Biochemist: The target is a helix-turn-helix transcriptional regulator from Enterobacteriaceae.

Target sequence: MSLNISEIAIRKKLEAEEISFNQILIDTRMQKAVRFILDHNYHISKVSEQTGMSSVSYFIKIFSNYYGVTPKKFYLYYKNQKSSKHKK

Starting minibinder: NRIANKELTLLIQKVLKKMAKKVKRQIRKVVPSLNKKEVEEVFEIIAVNVLIKLLYDYSNGAPVPTEEEIQKEIEKTAEEVIQQKKEEQ

Predicted structure:
């Protein structure tokens, strides 16, 4: 049984909408992660929890791919920068 | 004209890549005691600090920075980080 043209178009639209939703979710979670790190002294596992991800290791993978730096290094360099500005 | 943090990150990485040779040359000039691995580490600190600063500004409502503004932030951050590293030697 072959798919007709309208069924193929409907299937493609559903796939595109799922891809768009997933991208929005990742962007939102990554924005929230950065906000929490910059505004709070949260442990990275706590930031993962606050972004709604069920696995710290998955969070680390997504964050690192997204920003090009691990969440740990991001936090440590931010903390060092903050300490340098409070030198006096 | 808001963009995703990913798009801003990619723009910052593009400008960092363009400036990498210049900044690493500056690191070696000011702190000649550093070996190649240490120069790469100082550059990574500069890169991440620029990323942090610009993401912070953007999250607080700043407009998307131009490549020239990113370049100026890299230069400023490089001077600060390199000077701090020199003082640690």
């Amino acid at each position: 049984m072959s798919l007709n043209i309208s069924e193929i178009a409907i299937r493609k639209k559903l796939e595109a909408e799922e891809i768009s939703f997933n991208q929005i979710l990742i962007d939102t979670r990554m924005q929230k992660a950065v906000r929490f790190i910059l505004d709070h002294n949260y442990h990275i596992s706590k930031v993962s929890e606050q972004t709604g991800m069920s696995s710290v290791s998955y969070f680390i993978k997504i964050f690192s791919n997204y920003y090009g730096v691990t969440p740990k290094k991001f936090y440590l360099y931010y903390k060092n920068q903050k300490s340098s500005k409070h030198k006096k | 004209n808001r963009i995703a943090n990913k798009e801003l990150t990619l723009l910052i990485q593009k400008v960092l890549k363009k400036m990498a040779k210049k900044v690493k040359r500056q690191i070696r000039k000011v702190v000649p005691s550093l070996n190649k691995k240490e120069v790469e580490e100082v550059f990574e600190i500069i890169a991440v600090n620029v990323l942090i600063k610009l993401l912070y500004d953007y999250s607080n409502g700043a407009p998307v920075p131009t490549e020239e503004e990113i370049q100026k932030e890299i230069e400023k951050t490089a001077e600060e980080v390199i000077q701090q590293k020199k003082e640690e030697q």

Structural biologist: None of these binders has been made or tested, so all structures and outcomes are predictions.

Biochemist: Would V48→M/I52→M in the binder be a gain or a loss for binding?

Structural biologist: A large predicted loss. Both positions lie on binder helix 2, where V48 rests against the target's V69 and Y77, and I52 against its F74, Y77 and Y78. With the methionines, no reliable binding mode emerges. Longer, more flexible chains may fit this aromatic patch poorly, though neither change can be blamed individually.

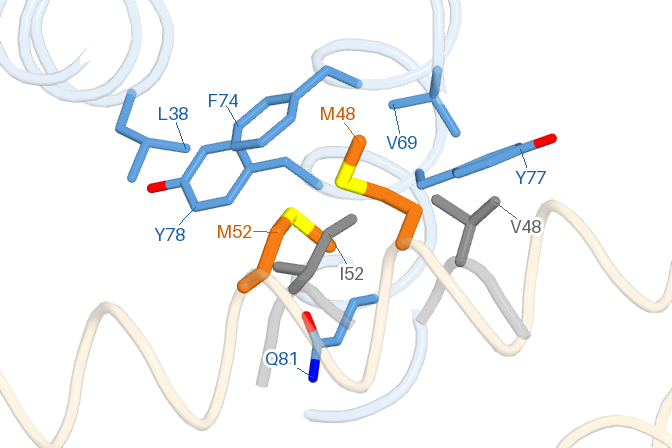
V48→M/I52→M near target V69, F74, Y77 and Y78, with old side chains gray, new ones orange and target residues blue. Throughout, dashed lines are the polar contacts of just the one model drawn; only those that persist from model to model count as bonds in the text.

Biochemist: What is the expected outcome of K6→I/V48→I relative to the starting design?

Structural biologist: Likely much impaired. K6, on binder helix 1, lies against target Y66 and hydrogen-bonds to the backbone of N65 and Y66. An isoleucine side chain cannot donate those bonds, and at position 48 it adds bulk beside target V69 and Y77. Either could explain why the variant has no convincing placement.

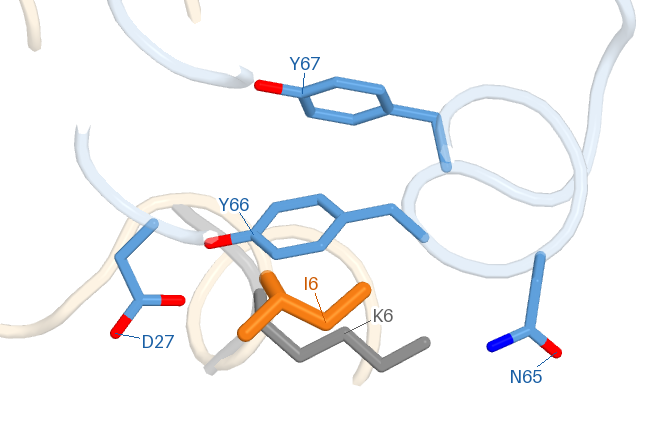
K6→I overlaid on the earlier design's pose, near target N65, Y66 and Y67.

Biochemist: Does E44→I/N49→R hurt or help?

Structural biologist: It is predicted to hurt badly. On binder helix 2, E44 forms a salt bridge with target K73 and a hydrogen bond with Y77, while N49 touches target Q81. Isoleucine removes the negative charge, and arginine adds a long, positive side chain. The complex becomes too uncertain to show which matters more.

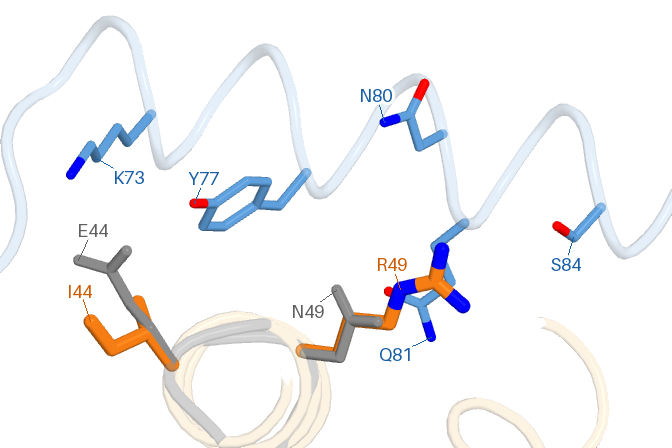
E44→I/N49→R overlaid on the earlier design's pose, near target K73, Y77 and Q81.

Biochemist: Is A4→L/I52→T a gain or a loss?

Structural biologist: A large computed loss. A4, in the binder's opening loop, touches target D27, and I52 sits among the target's F74, Y77 and Y78. The variant finds no dependable fit. I suspect that small, polar threonine covers those rings poorly, but the leucine may contribute too.

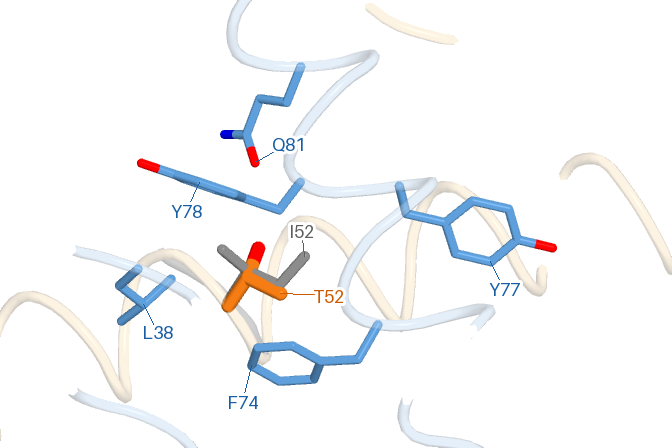
I52→T overlaid on the earlier design's pose, near target F74, Y77 and Y78.

Biochemist: How is A4→T/S59→Q expected to compare with the start?

Structural biologist: Likely improved, and it becomes the current lead. T4 keeps alanine's contact with target D27. On helix 2, S59 hydrogen-bonds to target R35; Q59 does so through its backbone and also lies against target V34. Meanwhile, binder N60 loses its bond to R35, and binder E44 its packing against target Y77. Glutamine's longer reach may help, but the two changes share the credit.

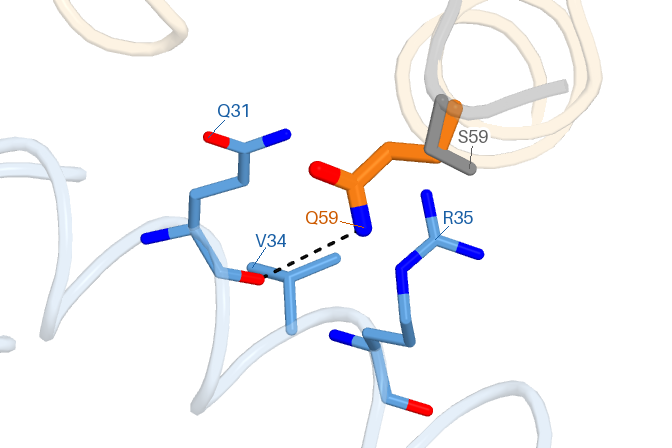
S59→Q beside target Q31, V34 and R35.

Biochemist: Does adding K6→R/E80→Q help or hurt?

Structural biologist: Neither, by prediction, so the current lead stays. Binder R6 preserves lysine's packing and backbone hydrogen bond with target Y66, and adds bonds to the backbone of N65 and Y66. Binder Q13 also regains a bond to the backbone of target Y67, yet these additions bring no clear benefit. Position 80, on helix 3, makes no lasting contact in either form.

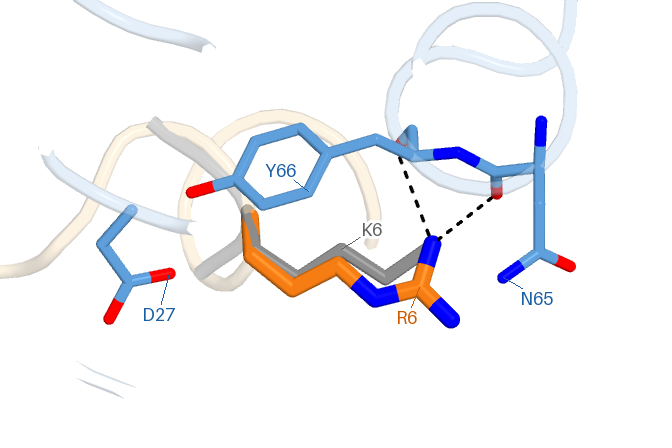
K6→R beside target D27, N65 and Y66.

Biochemist: Would K6→L/E80→Q be a gain or a loss?

Structural biologist: A large predicted loss, with no trustworthy bound arrangement. E80→Q is tolerated alongside arginine, which points to the leucine. Lysine and arginine both offer a long chain to lay against target Y66 and a positive tip that can donate hydrogen bonds. Leucine, like isoleucine, lacks that combination.

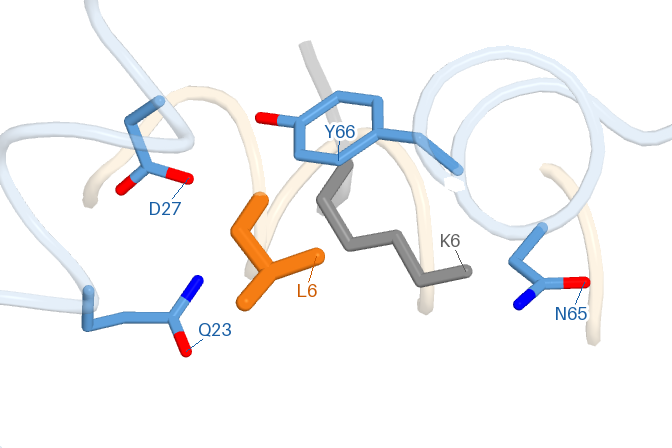
K6→L beside target D27, N65 and Y66.

Biochemist: What is expected of I45→A relative to the current lead?

Structural biologist: Likely much improved, and it is carried forward. This helix 2 position touches target Y77 with either side chain, and binder N5 now gains packing against target Y66. Alanine favors helices, and its small size may let the binder settle more comfortably, although the contacts alone hardly explain so large an effect.

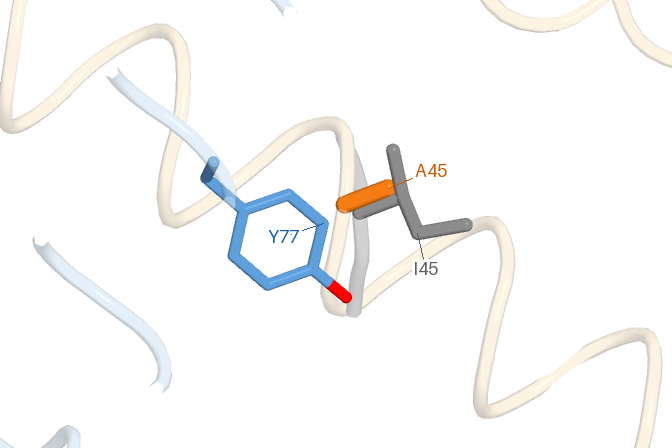
I45→A beside target Y77.

Biochemist: Does L51→F/Y56→F hurt or help binding?

Structural biologist: It is predicted to hurt greatly. On binder helix 2, L51 nestles against target Y67 and F74, and Y56 against target L38. One change introduces a bulky ring and the other removes a hydroxyl. Crowding at 51 is plausible, but the variant cannot be placed reliably, and this pair does not separate the effects.

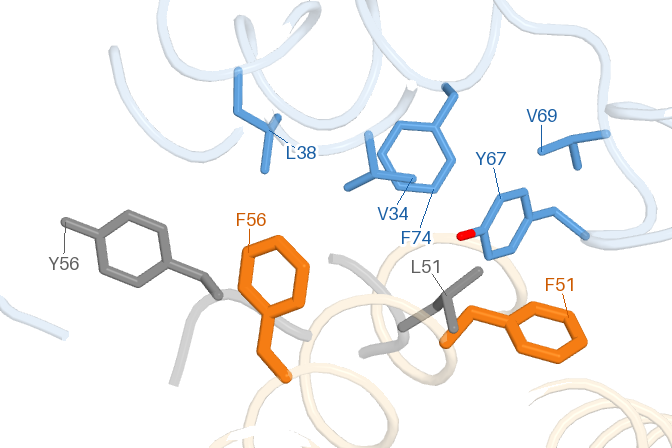
L51→F/Y56→F near target L38, Y67 and F74.

Biochemist: Is L51→T alone a gain or a loss?

Structural biologist: A large modelled loss, leaving no well-defined complex. Threonine is shorter than leucine, more polar and less suited to a helix. It probably cannot maintain the hydrophobic contact spanning target Y67 and F74.

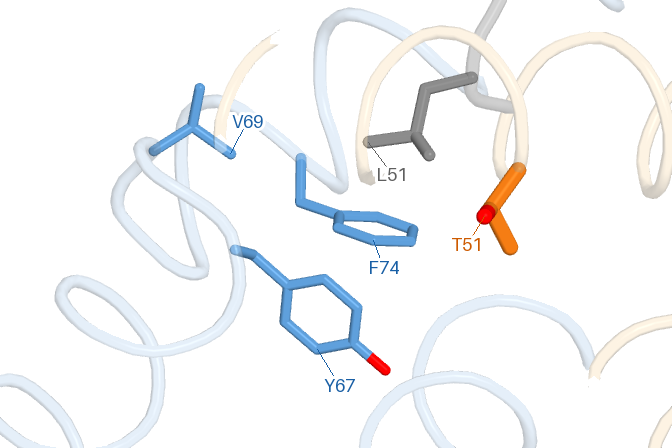
L51→T beside target Y67, V69 and F74.

Biochemist: What is the expected outcome of Q59→M?

Structural biologist: Likely comparable, so glutamine stays. In the current lead, Q59 hydrogen-bonds to target D39. Methionine trades that for packing along target Q31, V34 and R35, while binder N49 picks up contact with target Q81. The added packing seems to offset the lost polar bond.

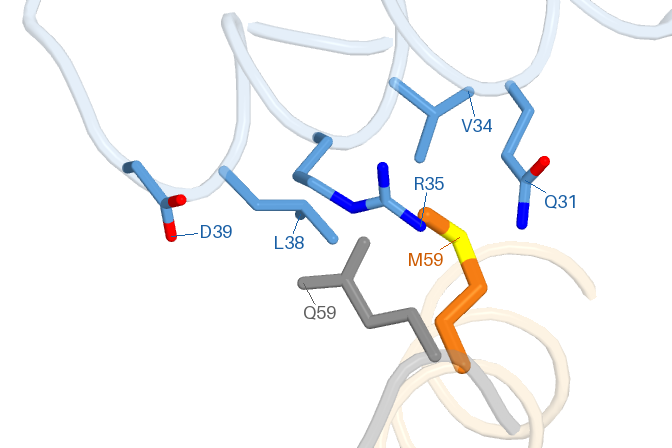
Q59→M beside target Q31, V34, R35 and D39.

Biochemist: Does T4→H/A45→F help or hurt?

Structural biologist: It hurts severely in the prediction. Binder T4 touches target D27, and binder A45 touches target Y77. With rings at both positions, no credible binding mode remains. Crowding at 45 would fit alanine's advantage over isoleucine, but histidine could also be responsible.

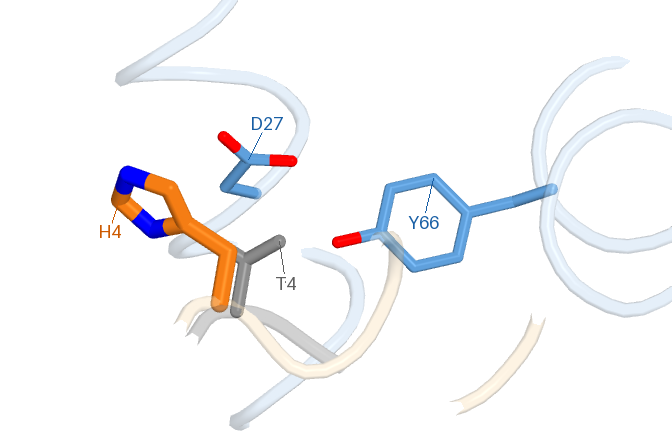
T4→H overlaid on the earlier design's pose, near target D27 and Y66.

Biochemist: Would R2→K/E41→A be a gain or a loss?

Structural biologist: Neither one, as computed, and the pair is not kept. Position 2, in the binder's opening loop, has no persistent target contact with either residue. Position 41, on helix 2, only grazes target Y77 before and after. Both appear too peripheral to matter much.

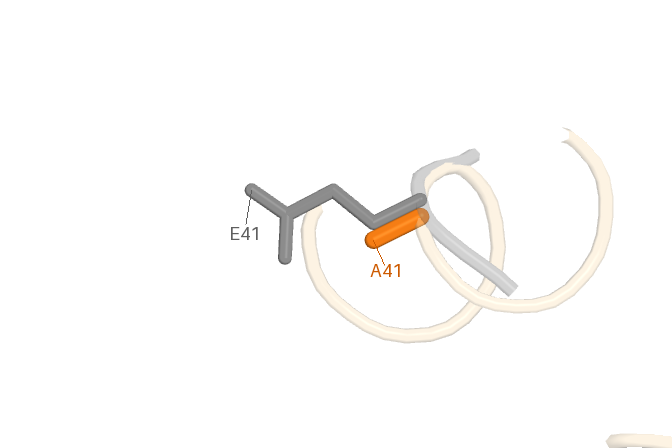
E41→A, with no target residue close enough to be drawn.

Biochemist: How is R2→K/L51→S expected to compare with the current lead?

Structural biologist: Likely much impaired, and the binder's placement becomes uncertain. R2→K appears harmless in the previous variant, so suspicion falls on serine. Like threonine, it is probably too small and polar to replace leucine against target Y67 and F74.

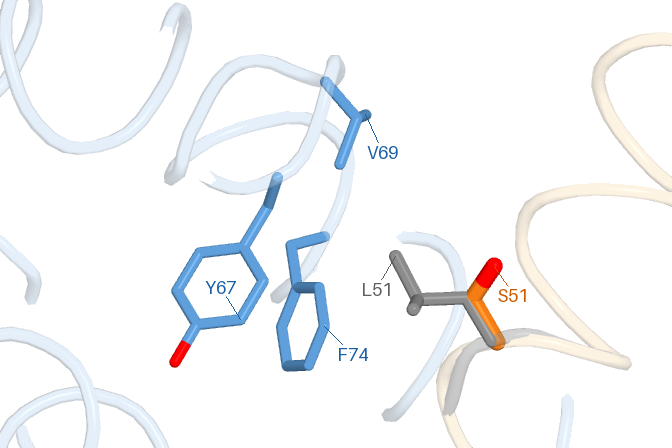
L51→S overlaid on the earlier design's pose, near target Y67, V69 and F74.

Biochemist: Does L51→F by itself hurt or help?

Structural biologist: It is predicted to hurt greatly. Even with binder Y56 intact, this change leaves no convincing complex. Hydrophobicity alone therefore seems insufficient beside target Y67 and F74. Since both a larger ring and smaller polar residues fare badly, leucine's size and shape probably matter as well.

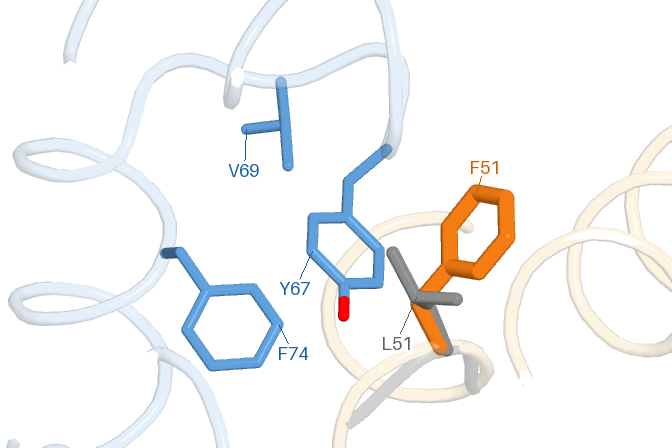
L51→F overlaid on the earlier design's pose, near target Y67, V69 and F74.

Biochemist: Would A47→Y/N49→S be a gain or a loss?

Structural biologist: A predicted gain, and both helix 2 changes are kept. Binder A47 has no regular target contact, whereas tyrosine reaches far enough to hydrogen-bond to the backbone of target Y67. Binder N49 only brushes target Y77 and Q81, whereas serine hydrogen-bonds to Q81. Either new bond, or both, could account for the improvement.

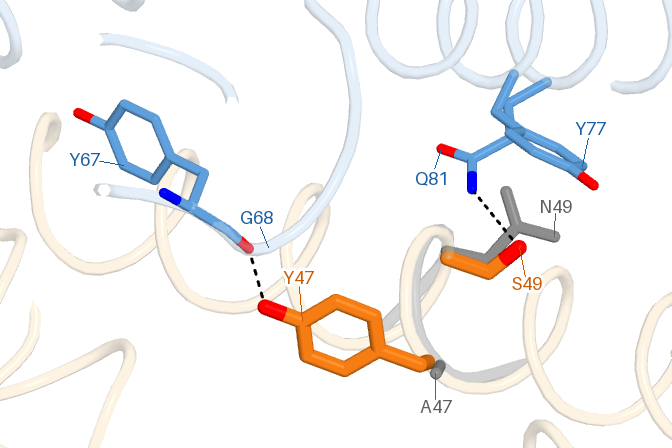
A47→Y/N49→S near target Y67, G68, Y77 and Q81.

Biochemist: Which design ranks best overall?

Structural biologist: The one carrying A4→T/I45→A/A47→Y/N49→S/S59→Q. Its predicted binding is far better than the start's, and its interface is modelled with confidence.

Its sequence: NRITNKELTLLIQKVLKKMAKKVKRQIRKVVPSLNKKEVEEVFEAIYVSVLIKLLYDYQNGAPVPTEEEIQKEIEKTAEEVIQQKKEEQ

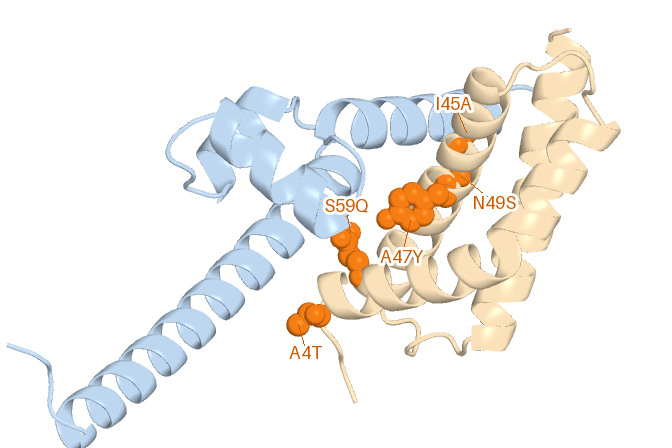
The whole final complex, with the target pale blue, the binder pale orange and side chains that differ from the start as orange spheres.

Biochemist: So what does this target want from a binder?

Structural biologist: The predictions favor a closely fitted aliphatic face on helix 2. Binder V48, L51, I52 and L55 cover the target's V34, Y67, V69, F74, Y77 and Y78, with binder Y56 alongside on target L38. The clearest evidence, from single changes, supports leucine at 51 and a small alanine at 45, facing target Y77. Support for V48 and I52 comes only from paired changes.

Around that core, they favor polar partners: lysine or arginine at 6 for the backbone of target N65 and Y66, and tyrosine at 47 together with serine at 49 for the backbone of target Y67 and for Q81. Glutamate at 44, opposite target K73, is probably worth keeping, while position 59 accepts glutamine or methionine.

They disfavor phenylalanine or small polar residues at 51 and aliphatic replacements at 6. Less certainly, they also argue against extra bulk at 45 or 48, and against methionine or threonine at 52.